Designing a minibinder against the helix-turn-helix domain of RpiR

This site on the HTH rpiR-type domain of the Escherichia coli transcriptional regulator RpiR posed a problem of mixed chemistry. Aromatic and methionine side chains lay beside an exposed loop backbone, with charged residues nearby. A binder had to cover the greasy parts without stripping water from polar groups and leaving them unpaired.

The target sequence was: IGLAPYLRMKQEGMTENESRIVEWLLKPGNLSCAPAIKDVAEALAVSEAMIVKVSKLLGFSGFRNLRSALEDYFSQS

The 93-residue starting minibinder was: SESPEDAEGMTPAGMIKQFKANLKEVKAKFKKYAKQGLLSPADIKMFETALGDIAKLIKAFEKDPNVTDRQILKGQMKLKAVHYKLYEIVKAQ

All structures and binding outcomes here were computed, and none was measured. A script chose the swaps and made each candidate from the current lead, the best design up to that point. Target residues are labelled as such, and all others belong to the binder.

The first candidate carried K80F, and with that swap included, the binder was predicted to outbind the starting design. In helix 4, K80 had rested against target Y6, G59 and F60 and hydrogen-bonded to the backbone of target G59. Phenylalanine gave up that bond but kept all three neighbours, while D6 and G9 gained hydrogen bonds elsewhere. A flat, uncharged ring probably suited this aromatic patch better than a flexible, charged chain. This became the current lead.

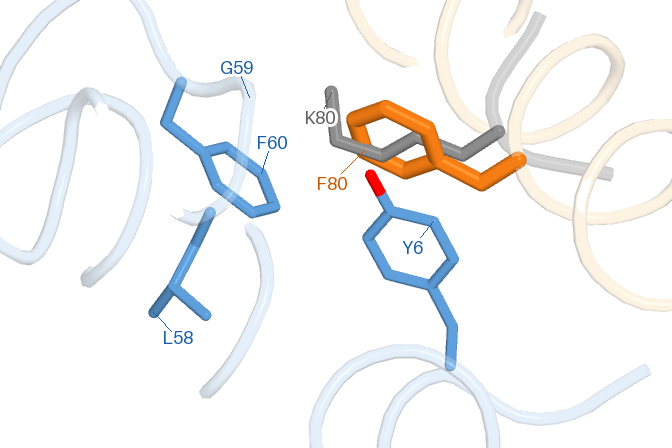
K80F is shown with the old side chain in gray, the new one in orange, and target Y6, L58, G59 and F60 in blue. Each close-up shows one of several predicted models, with close polar atoms joined by dashes; the text follows the consensus of the predictions, so the two can differ.

For the L73H candidate, expected binding was on par with the current lead's. Leucine in helix 4 had touched target S68 and A69, whereas histidine reached only the alanine, and R70 lost its salt bridge to target D72. New contacts near the binder's N-terminus may have compensated. The swap was not kept.

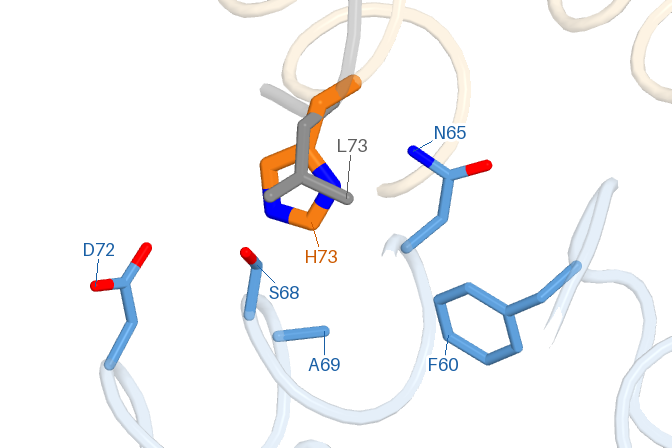
L73H is shown near target S68, A69 and D72.

Following F80M, the modelled complex showed impaired binding. Methionine still met target Y6 and F60 but no longer target G59, and the R70 salt bridge disappeared. Since methionine is also hydrophobic, the ring's shape and rigidity probably mattered beyond greasiness alone. F80 stayed.

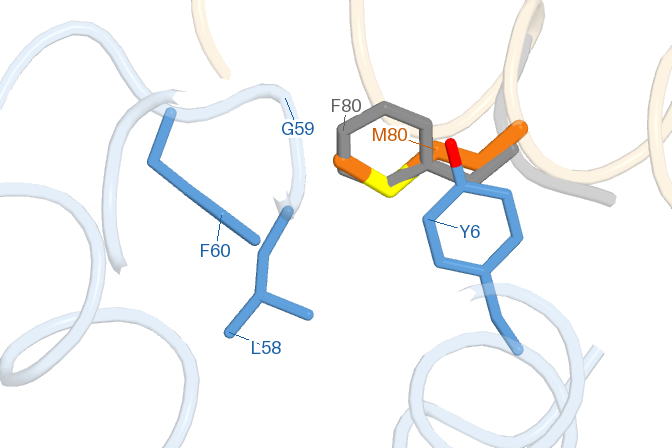
F80M is shown beside target Y6, G59 and F60.

Placed together in the current lead, G14S, M15A, F80W and H83D seemed unfavorable to predicted binding. Positions 14 and 15 in helix 2 only grazed the target before and after. Tryptophan added contact with target L3 and a hydrogen bond to target Y6. D83 in helix 4 also bonded to that tyrosine but lost histidine's contact with target M9. The binder shifted, and D6 and G9 lost their hydrogen bonds. The bulkier ring or the new charge may have displaced it, but neither was tested alone. The set was dropped.

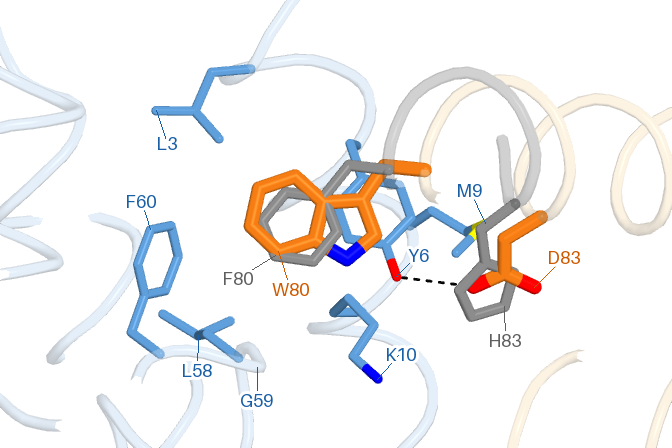
F80W and H83D are shown with target L3, Y6, M9 and F60.

M10D with M15I was expected to improve binding slightly. M10 in helix 1 had lain against target R64 and N65, and aspartate instead formed a salt bridge with the arginine. Isoleucine, like the methionine it replaced, only brushed target S61 and N65. Charge pairing was a plausible source of the gain, although the two swaps were never separated. Both entered the current lead.

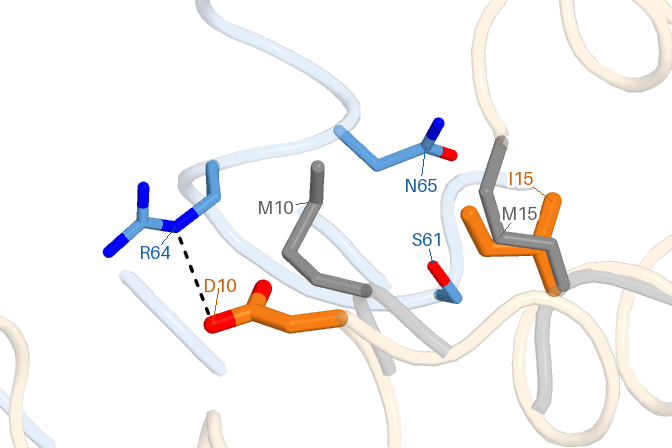
M10D and M15I are shown near target S61, R64 and N65.

Under S3T and K78R, computed affinity held steady. Neither position 3, in a loop, nor position 78, in helix 4, made lasting contact with the target before or after. Both swaps were chemically conservative, and neither was carried forward.

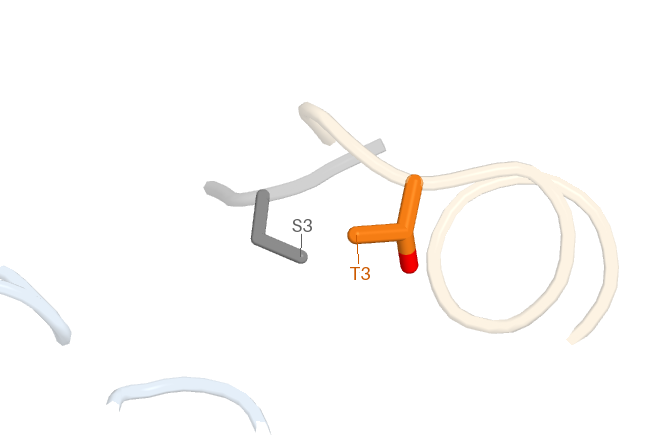
S3T is shown with the old binder overlaid on the new pose and no target residue close enough to draw.

With L57A included, the binder was predicted to track the current lead closely. This helix 3 position stayed off the interface with either side chain. The D10 salt bridge vanished, as it had in the previous candidate, suggesting that it was dispensable or readily offset. The current lead stood.

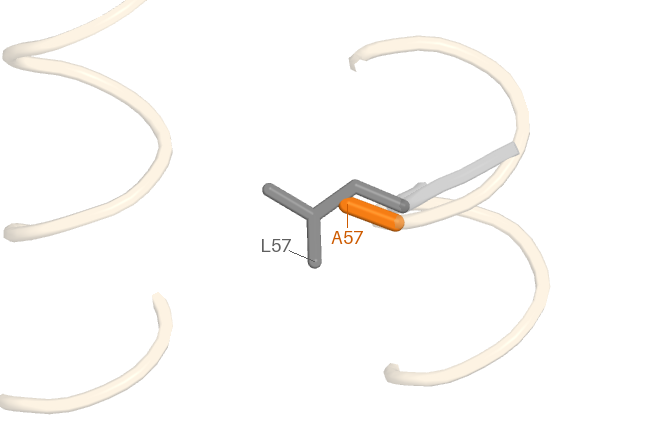
L57A is shown with no target residue close enough to draw.

For the candidate combining D43Q, L57A, K74P and Q93N, expected binding was slightly stronger than the current lead's. Positions 43 and 57 in helix 3, 74 in helix 4 and 93 at the C-terminus had no stable target contacts in either form. Elsewhere, Q76 traded a hydrogen bond to the backbone of target G59 for one to target N65, M77 settled against target F60 and A69, and the D10 salt bridge was lost. Proline tends to distort helices and might have adjusted helix 4, but the contacts did not establish a cause. All four swaps joined the current lead.

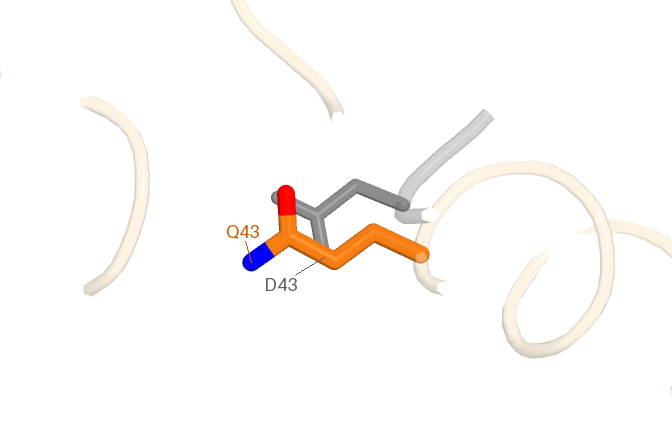
D43Q is shown with no target residue within drawing range.

Following E2I, I15N, Q18V and K91F, the complex showed poorer predicted binding. I2, in the N-terminal loop, found target R64, but in helix 2, position 15 let go of target N65 and position 18 of target G59. F91 in helix 4 lost lysine's faint contact with target E12. The G9 hydrogen bond to target S61 and the E25 salt bridge to target K10 also went. A looser fit along the target loop may have been responsible, and the set was discarded.

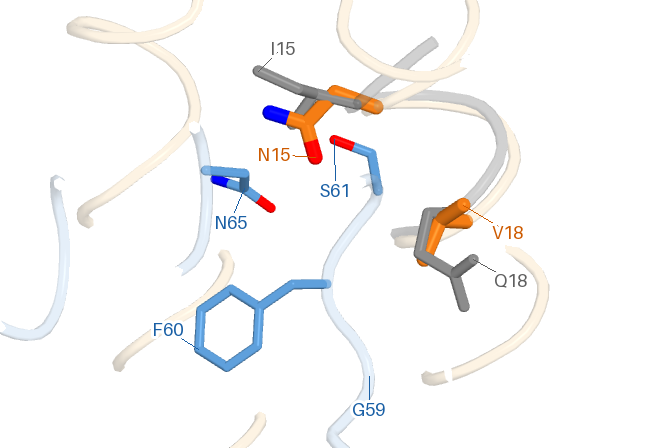
Q18V and I15N are shown with target G59, F60, S61 and N65.

The combination of I15K, L73K, Q76S and F80I appeared to work against binding in the model. K15 kept target N65 but lost target S61, and K73 paired with target D72 while R70 lost that partner. The short serine dropped the hydrogen bond to target N65, and I80 touched only target Y6. M77 lost its packing too, so reduced coverage of target F60 was one likely cost. None of these swaps was kept.

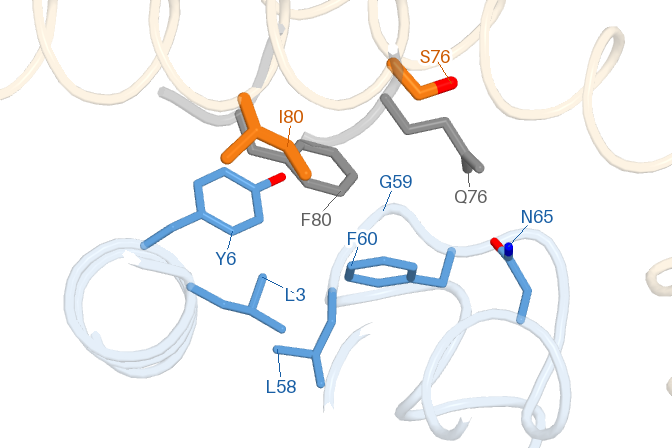
F80I and Q76S are shown with target Y6, G59, F60 and N65.

F80E with Y84L was expected to weaken binding. Glutamate remained against target Y6 and F60 but lost target G59. In helix 4, L84 retained tyrosine's contacts with target P5 and M9 and added target I1 and Y6, so touching more residues was no guarantee of improvement. Placing a carboxylate against aromatic rings probably carried a desolvation cost, though removing Y84 could also have hurt. The current lead was retained.

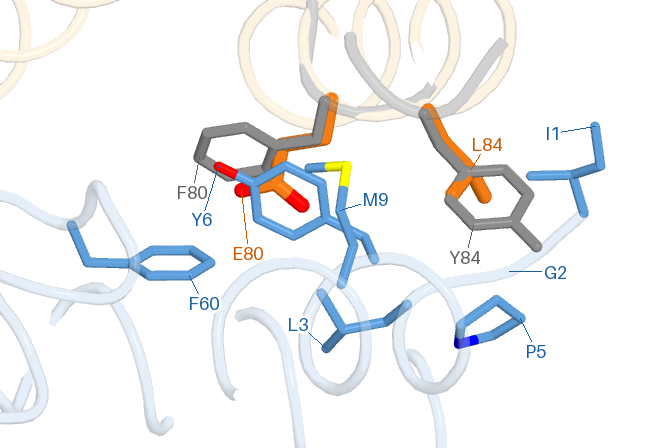
Y84L and F80E are shown with target I1, P5, Y6, M9 and F60.

Under E2F and D6Y, predicted affinity stayed about level. E2 had skimmed target E48, and D6 in helix 1 had leaned on target V52. Neither new ring found a lasting partner, while P4 took up contact with target A49 and V52, perhaps making up the difference. The pair was left out.

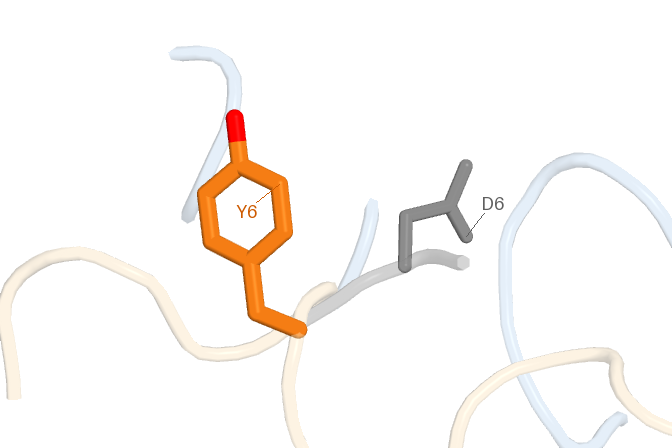
D6Y is shown with the old binder overlaid on the new pose and no target residue near enough to draw.

With R70S in place, the binder was expected to roughly match the current lead. Arginine in helix 4 had formed a salt bridge with target D72, and serine made no persistent contact. Exposed ion pairs often contribute little because water competes for them, and a new bridge from E2 to target R64 may also have compensated. R70 stayed.

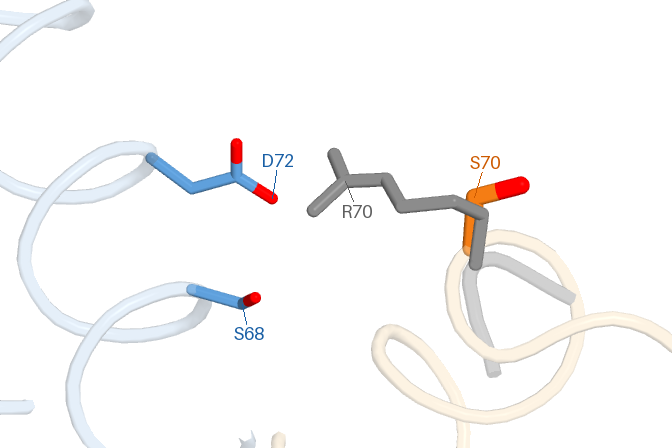
R70S is shown near target S68 and D72.

For the I15Y candidate, modelled binding was comparable to the current lead's. Isoleucine had contacted target S61 and N65, and tyrosine kept only the asparagine. The position apparently had room for a ring but gained nothing from it, so I15 remained.

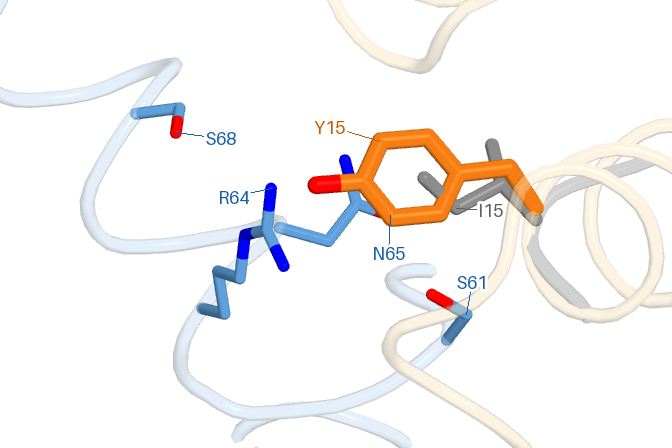
I15Y is shown beside target S61, R64, N65 and S68.

Following I15E, Q18N, L73H and Y87V, computed binding was weaker. E15 made only glancing contacts, and N18 hydrogen-bonded to the backbone of target G59 but left target F60. H73 again touched only target A69. In helix 4, V87 kept target M9 but lost tyrosine's packing and hydrogen bond with target E12. L73H alone had been neutral in an earlier lead, which pointed toward the other swaps without singling one out. The set was dropped.

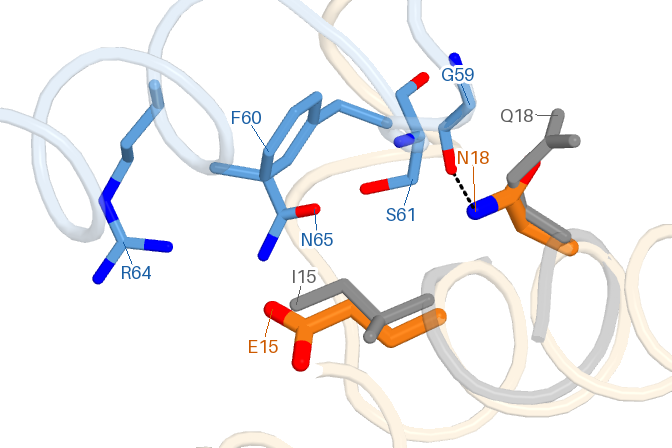
Q18N and I15E are shown with target G59, F60, S61, R64 and N65.

The best design overall carried M10D, M15I, D43Q, L57A, K74P, F80 in place of K80, and Q93N. It was predicted to bind far better than the start, and its interface was modelled with confidence.

Its sequence was: SESPEDAEGDTPAGIIKQFKANLKEVKAKFKKYAKQGLLSPAQIKMFETALGDIAKAIKAFEKDPNVTDRQILPGQMKLFAVHYKLYEIVKAN

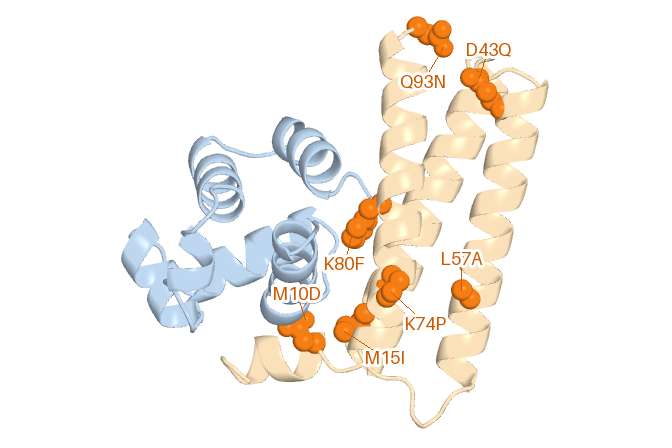
The whole final complex is shown with the target in pale blue, the binder in pale orange, and side chains that differ from the start as orange spheres.

For this target, the predictions most clearly favored phenylalanine at position 80, against target Y6, G59 and F60. Lysine and methionine did worse in direct comparisons, and tryptophan, isoleucine and glutamate appeared only in losing combinations. Around that ring, helix 4 supplied hydrophobic M77 against target F60 and A69, and the rings of H83, Y84 and Y87 along target M9, with Y87 also bonding to target E12. Amide side chains served the polar parts, with Q18 and N22 at the target loop and Q76 at target N65. Support for these surrounding residues came from contacts and grouped swaps, so it was less direct.

The predictions slightly favored D10 and I15 together near target R64 and N65, and tolerated the swaps at positions 2 and 6, R70S, L73H and I15Y when those were tried without further changes. They argued against putting charge on the aromatic patch, giving up the phenyl ring at 80, or adopting combinations that shortened the side chains at 18, 76, 83, 84 or 87.